# Refining a minibinder against a STAS/SEC14 domain-containing protein

The target is a STAS/SEC14 domain-containing protein from Cystobacterineae, possibly a single domain of it.

Target sequence: MPFQITVHSQDRILEVVYPPQVTTADLAEYLADVKKAINDLAGEWSALVDQSQLRVMPSDVVTAMASLNAFAQLHGMKRSARVVSDAPSGLQAWRMTKRAMLSIPTRTFETRGEALQWLRDPDAD

Starting 71-residue minibinder: NKELVKKVISYIEYYLENIDKKKHPSAYRQLKNLLKYVKENLDKLSPEELEEILEYAQDIVEEVKEWDKRQ

Co-folded model of the target and the binder:
């Protein structure tokens, strides 16, 4: 099951849903698709990264995702909300975030609704 | 290591009792999930994994503290 990418143009939110297993076979196409979506958004936008199903992400994939996050930050990403559901998904998301060293507000939530509420809050820091 | 397990559990239990779960429901649930995971996997978790869990829990708590300072 591949990544699911959704662009919410009016909210200016790029939503990505991770599959349970991330493989290197799907990585190149995913990276290209996300970079295209980022470029099409143009200007400031927010990330909604749903990792609630994620079980396994190899370390080379983690490194590639950290590089993608650096690209996103340089190209308008102003906030990133991650959705996790349990300790395994939370640990994988946490490892990725530590590697990325983002300088923008980044928060982790247990539900998509909480994440969206934060991303849509004009007063959130 | 039994001492490291105890340290991780005590840390998480302390903040579960002290976090305002109405203000920080997601942080509360994340800490609860971590505690359950440690308790269910006591004999399976390596010292390295336990240190990662502790660091993750500490980062959750620091995010809560930073949020509360802005209010």
């Amino acid at each position: 099951m591949p990544f699911q990418i959704t662009v919410h143009s009016q909210d200016r939110i790029l939503e990505v849903v991770y599959p349970p297993q991330v493989t290197t076979a799907d990585l190149a196409e995913y990276l290209a698709d996300v970079k295209k979506a980022i470029n099409d958004l143009a200007g400031e936008w927010s990330a909604l990264v749903d990792q609630s199903q994620l079980r396994v992400m190899p370390s080379d994939v983690v490194t590639a995702m950290a590089s993608l996050n650096a690209f996103a930050q340089l190209h308008g990403m102003k906030r990133s909300a991650r959705v996790v559901s349990d300790a395994p998904s939370g640990l994988q998301a946490w490892r990725m975030t530590k590697r990325a060293m983002l300088s923008i507000p980044t928060r982790t939530f247990e539900t998509r609704g909480e994440a969206l509420q934060w991303l849509r809050d004009p007063d959130a820091d | 290591n039994k001492e490291l397990v105890k340290k991780v559990i005590s840390y998480i239990e302390y903040y579960l009792e002290n976090i305002d779960k109405k203000k920080h429901p997601s942080a509360y649930r994340q800490l609860k999930n971590l505690l359950k995971y440690v308790k269910e996997n006591l004999d399976k978790l390596s010292p390295e994994e336990l240190e990662e869990i502790l660091e993750y829990a500490q980062d959750i708590v620091e995010e809560v503290k930073e949020w509360d300072k802005r209010q």

The binder lay against the target with two helices. Helix 2 ran past target D86–L91 and T108–E114, with binder Q30 and N33 beside target E110. Helix 3 set binder I53 and Y56 against the target helix bearing L91 and W94, while binder E52, E55 and D59 paired with target R95 and K98. All structures and binding outcomes here were computed, not measured.

## Trial 1: I53D+E55L

Relative to the starting design, I53D+E55L was predicted to bind far worse, and the variant could not be placed reliably. Binder I53 had rested on target L91, while E55 lay against target W94 and paired with K98. Putting charge beside leucine and removing a salt bridge could each have hurt. The pair was dropped.

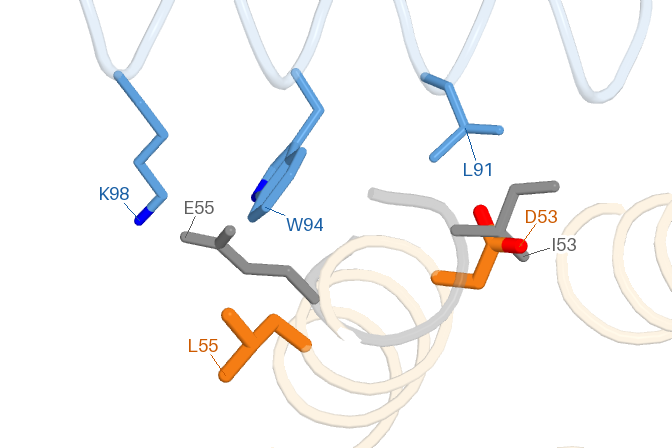
I53D+E55L near target L91, W94 and K98, with old side chains gray, new ones orange and target residues blue. Each close-up shows one of several predicted models, with close polar atoms joined by dashes; a bond that most other predictions lack is treated as absent in the text.

## Trial 2: E63Q

The predicted effect of E63Q on binding was a reduction, so it was set aside. In helix 3, E63 had only grazed target R82 and T106–T108. Glutamine settled against target R107, but binder D59 lost its salt bridge to target K98, which may have outweighed that gain.

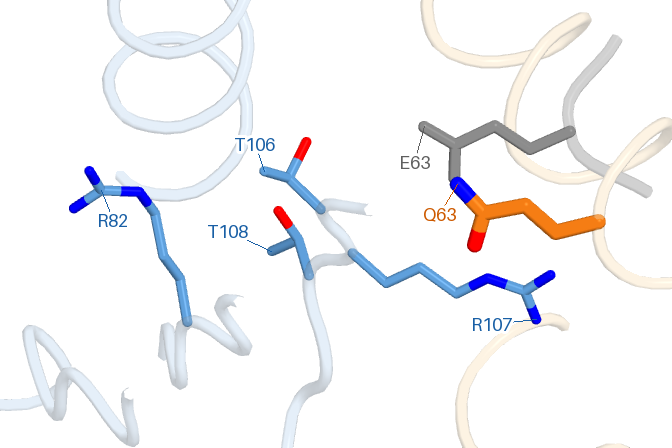
E63Q beside target R82, T106, R107 and T108.

## Trial 3: P25Y+Y56I

With P25Y+Y56I, the binder became much weaker in prediction, with no dependable placement. Binder P25 had merely brushed target E114, whereas Y56 covered target G90, L91 and W94. Isoleucine may be too short for that patch, though P25Y could share the blame. Neither was kept.

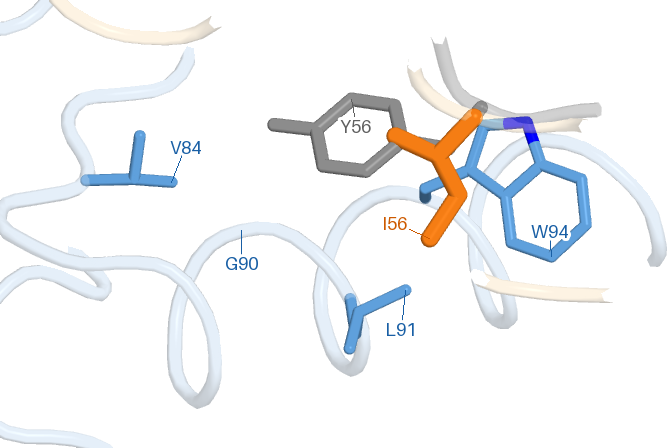
Y56I, laid onto the earlier design's pose, near target V84, G90, L91 and W94.

## Trial 4: R29E+Y56F

R29E+Y56F was computed to bind far worse than the starting design, and its position was uncertain. Binder R29 had touched target E110 and paired with E114, so glutamate there would face like charges. Y56F also removed a hydroxyl from the ring lying on target L91 and W94. The effects were inseparable, and both mutations were discarded.

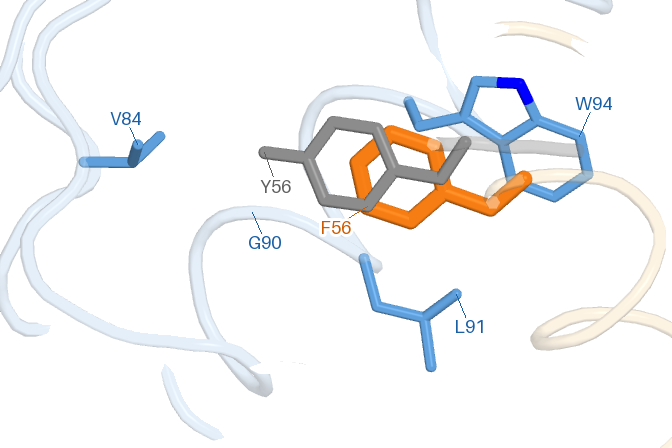
Y56F among target V84, G90, L91 and W94.

## Trial 5: L34V

The computed effect of L34V was a loss of binding, and leucine stayed. Both side chains only skimmed target A87 from helix 2. Binder N33 even gained a hydrogen bond to the backbone of target S85, so the contacts do not explain the decline.

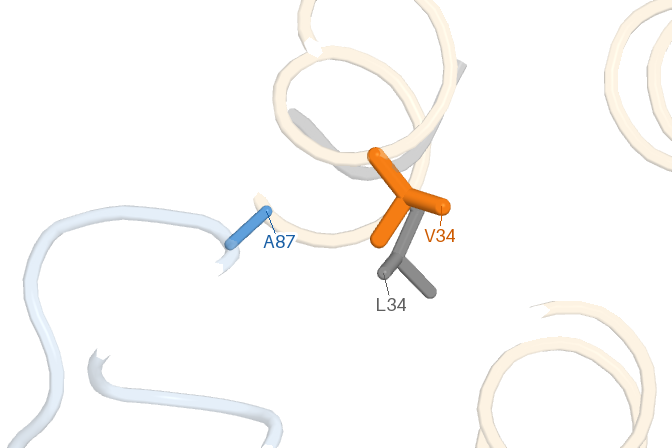
L34V next to target A87.

## Trial 6: Y37E+E52L

Once Y37E+E52L was introduced, predicted binding weakened sharply and no convincing complex emerged. Binder Y37 had covered target A87, P88 and L91, a nonpolar surface ill suited to glutamate. E52L also removed the charge that paired with target R95. Either could account for the loss, and both were dropped.

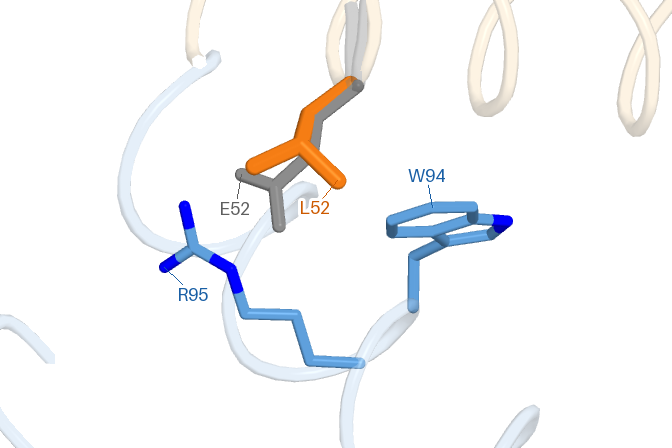
E52L, laid onto the earlier design's pose, near target W94 and R95.

## Trial 7: Q30I+N33K

Relative to the starting design, Q30I+N33K was predicted to bind better, and it became the best design so far. In helix 2, isoleucine gave up glutamine's hydrogen bond to the target T108 backbone, but stayed against T108 and E110 and reached V84. Lysine replaced asparagine's hydrogen bond to target E110 with a salt bridge, and bonded to the S85 backbone. Binder I60 also met target T108. Nonpolar packing beside a charge pair plausibly suited this site, though neither mutation was tested alone.

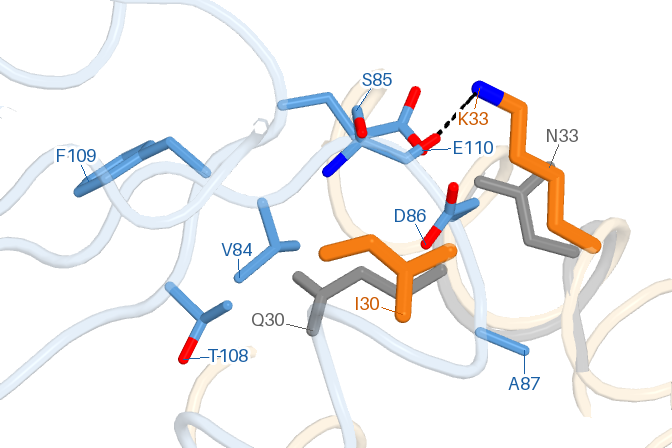
Q30I+N33K beside target V84–A87 and T108–E110.

## Trial 8: I53M+E55R

Judged against the best design so far, the predicted effect of I53M+E55R was neutral, and it was not adopted. Methionine took over isoleucine's contact with target L91, and arginine lay against target W94 as glutamate had. Binder E55 had no salt bridge in this background, which may explain why reversing its charge was tolerated.

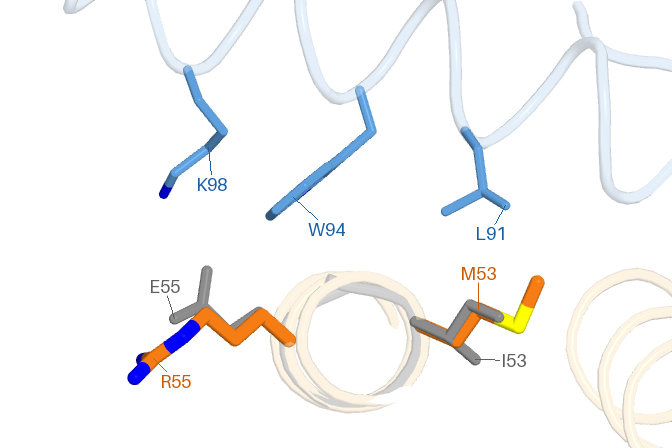
I53M+E55R near target L91, W94 and K98.

## Trial 9: E52W

With E52W, the modelled binder became far weaker, so glutamate stayed. Tryptophan touched target W94 and R95 but could not reproduce the salt bridge to R95. This helix 3 position appeared to favor negative charge over nonpolar bulk.

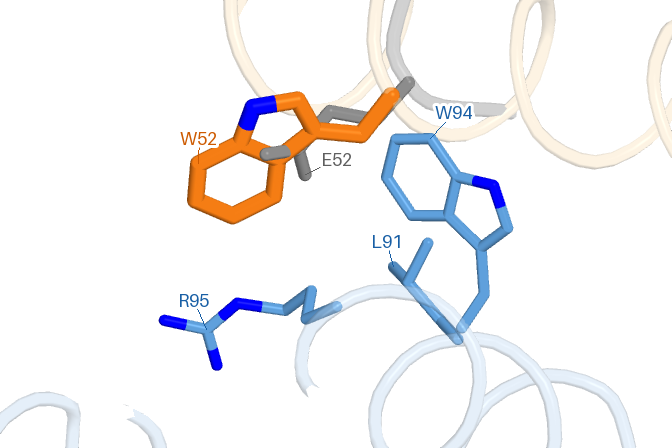
E52W beside target L91, W94 and R95.

## Trial 10: Y56F

Y56F alone was expected to bind far worse than the best design so far and was rejected. Phenylalanine still covered target G90, L91 and W94, although binder I30 lost touch with target E110. The result suggested that tyrosine's hydroxyl mattered, but the contacts did not reveal why.

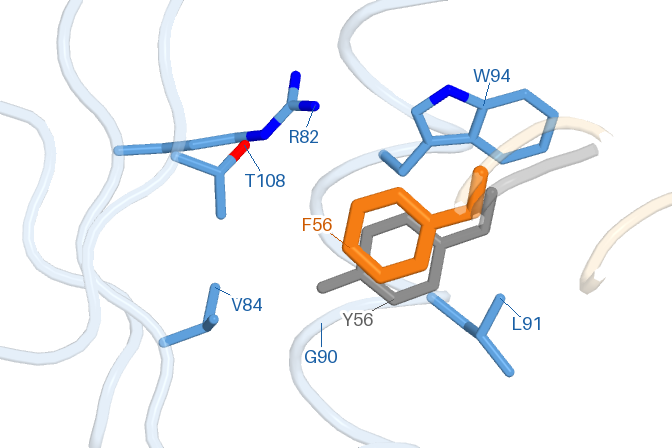
Y56F surrounded by target R82, V84, G90, L91, W94 and T108.

## Trial 11: E55I+Y56R

The predicted effect of E55I+Y56R was a large reduction, with no trustworthy binding position. Both original residues had leaned on target W94. Arginine brought charge to the largely nonpolar patch under binder Y56, a plausible cause, although E55I may have contributed. Both were discarded.

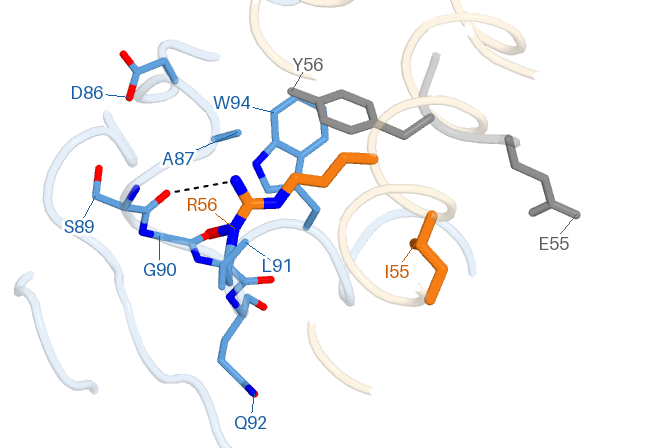
E55I+Y56R near target D86, A87, S89–Q92 and W94.

## Trial 12: I30A+E63V

Once I30A+E63V was introduced, the binder was predicted to be much weaker and could not be positioned with confidence. Alanine would offer little to target V84 and T108. Valine's side chain could form neither the salt bridge to target R82 nor the hydrogen bonds to T108 that binder E63 now made. Neither was retained.

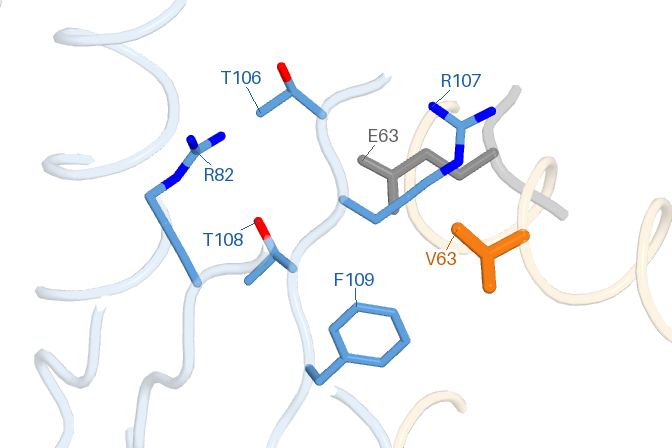
E63V beside target R82 and T106–F109.

## Trial 13: I30F

Relative to the best design so far, I30F was predicted to bind far worse, and isoleucine remained. The ring added contact with target F109, but binder S26 lost its hydrogen bond to the target E110 backbone, and binder I60 left target T108. Phenylalanine seemed too bulky, disturbing its neighbors' contacts.

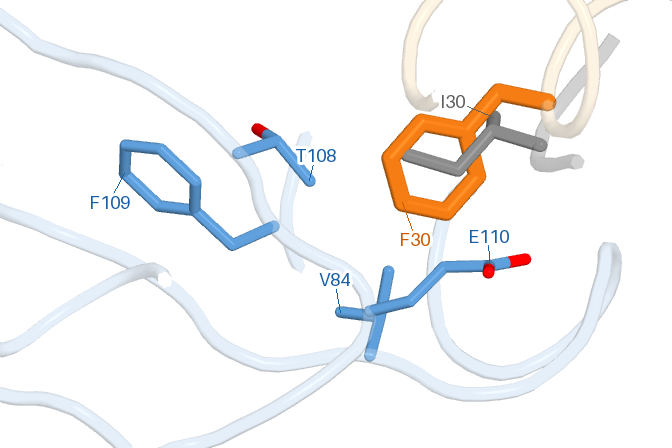
I30F against target V84, T108, F109 and E110.

## Trial 14: K33L+W67G

The computed effect of K33L+W67G was weaker binding, and the pair was dropped. Leucine only brushed the target, losing lysine's salt bridge to E110 and its bond to the S85 backbone. Glycine gave up most of binder W67's contact with target R107. Either loss could have mattered.

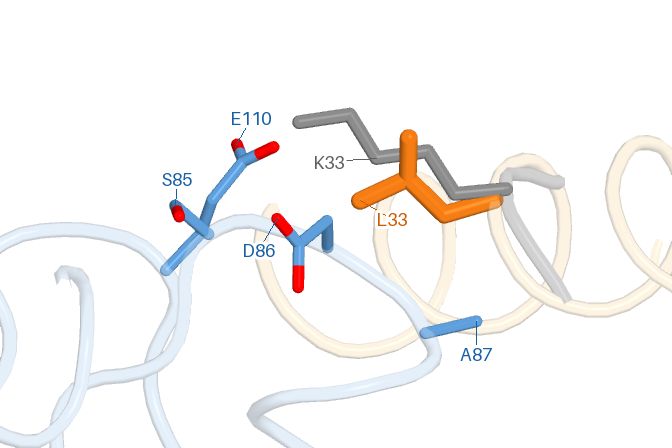
K33L near target S85, D86, A87 and E110.

## Trial 15: K33R+E63Q

With K33R+E63Q, the predicted binder was neither tighter nor weaker, so the pair was not carried forward. Arginine preserved lysine's interactions with target S85 and E110. Glutamine lost the salt bridge to target R82 but still met R107 and the T108 backbone. Opposing effects could have been hidden within the pair.

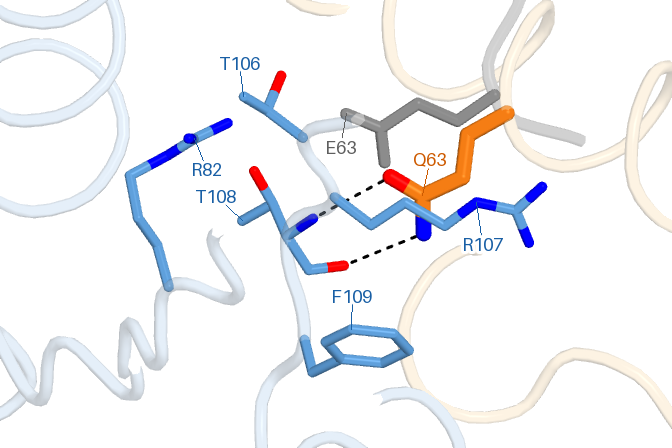
E63Q near target R82 and T106–F109.

## Trial 16: I53Y

I53Y was computed to bind about as well as the best design so far and was not kept. Tyrosine maintained contact with target L91 and extended to A87. This position apparently had room for a larger side chain without rewarding it.

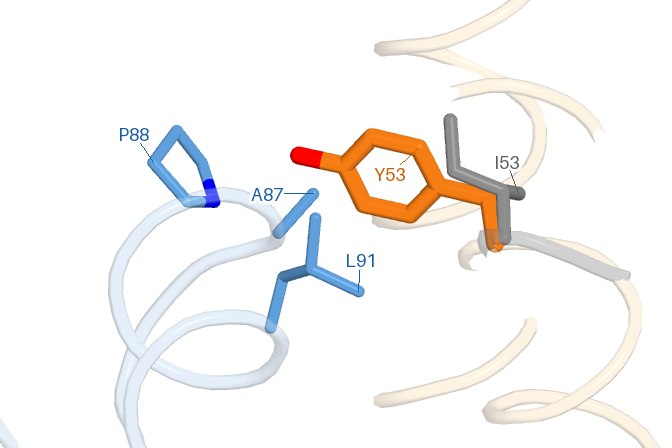
I53Y beside target A87, P88 and L91.

## Trial 17: E63Q

Judged against the Q30I+N33K design, the predicted effect of E63Q was an improvement, making this the best design so far. Binder Q63 kept a hydrogen bond to the target T108 backbone and added a backbone hydrogen bond with R107. Target R82, no longer paired with E63, formed a salt bridge with binder D59. That exchange, absent in trial 2, may explain the opposite result. A mutation's value can depend on its background.

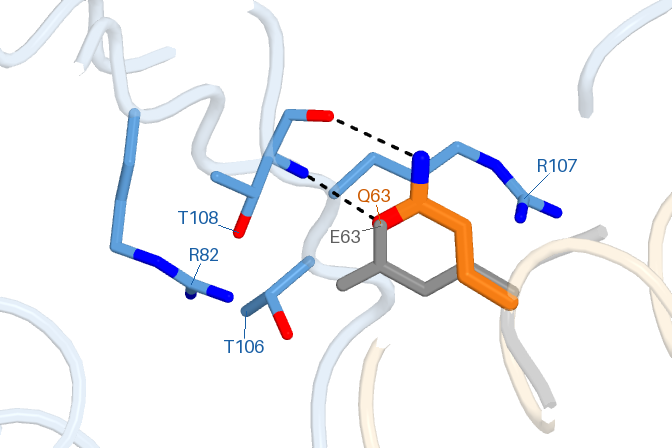
E63Q alongside target R82, T106, R107 and T108.

## Trial 18: E49T+Q71N

Once E49T+Q71N was added, predicted binding stayed about level, and neither mutation was adopted. Neither original residue had a steady target contact. In helix 3, T49 just grazed target L91 and R95, while terminal N71 remained unengaged, consistent with both being peripheral.

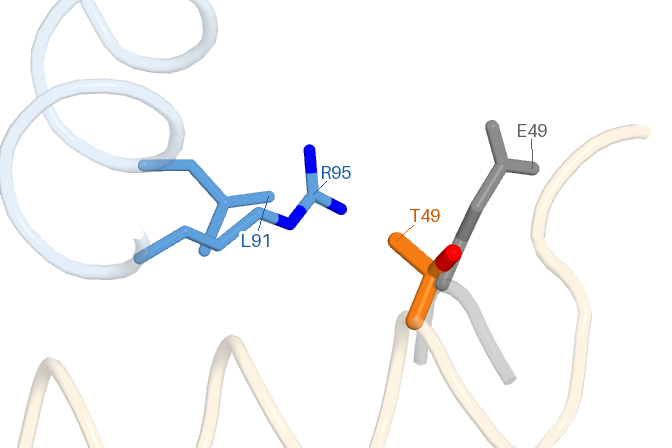
E49T near target L91 and R95.

## Trial 19: R29K+L34I

Relative to the best design so far, R29K+L34I was predicted to bind worse and was discarded. Lysine kept the positive charge but lost arginine's salt bridges to target E110 and E114, perhaps for lack of reach. Isoleucine also met target A87 more loosely than leucine had, so the cause remained unresolved.

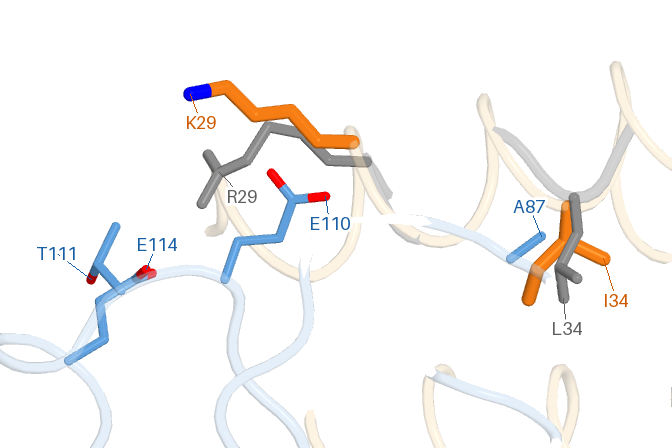
R29K+L34I near target A87, E110, T111 and E114.

## The resulting design

The overall best design carried Q30I+N33K+E63Q. It was predicted to bind far better than the start, with a confidently modelled interface.

Final sequence: NKELVKKVISYIEYYLENIDKKKHPSAYRILKKLLKYVKENLDKLSPEELEEILEYAQDIVEQVKEWDKRQ

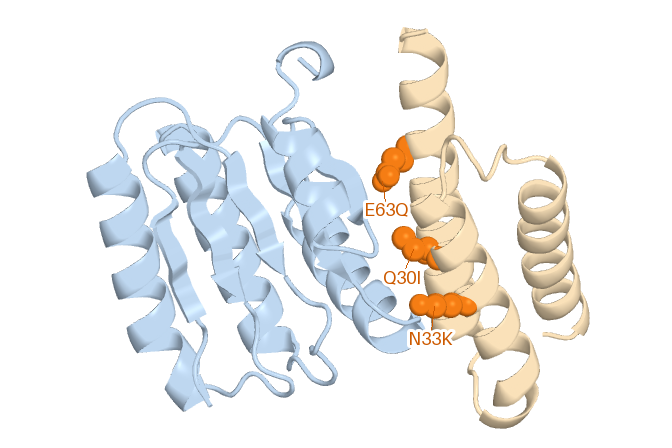
The whole final complex, with the target pale blue, the binder pale orange and side chains that differ from the start as orange spheres.

## What this target wants from a binder

On binder helix 2, the predictions favored a medium-sized nonpolar residue at 30, against target V84 and T108, flanked by positive charges facing target E110 and E114. Lysine served at 33, where arginine made the same contacts, and arginine looked preferable at 29, though it was only replaced in paired mutations. Binder L34 and Y37 covered the nonpolar surface around target A87.

On helix 3, they favored tyrosine at 56 over target G90, L91 and W94, and glutamate at 52 facing target R95. Glutamine suited 63, beside target R107 and T108, but improved predicted binding only with I30 and K33 present, when binder D59 paired with target R82. Position 53 accepted isoleucine, methionine or tyrosine against target L91.

The predictions argued most clearly against removing the hydroxyl at 56, placing a bulky aromatic at 30 or 52, and shortening L34. Paired mutations also cautioned against acidic residues at 29, 37 and 53.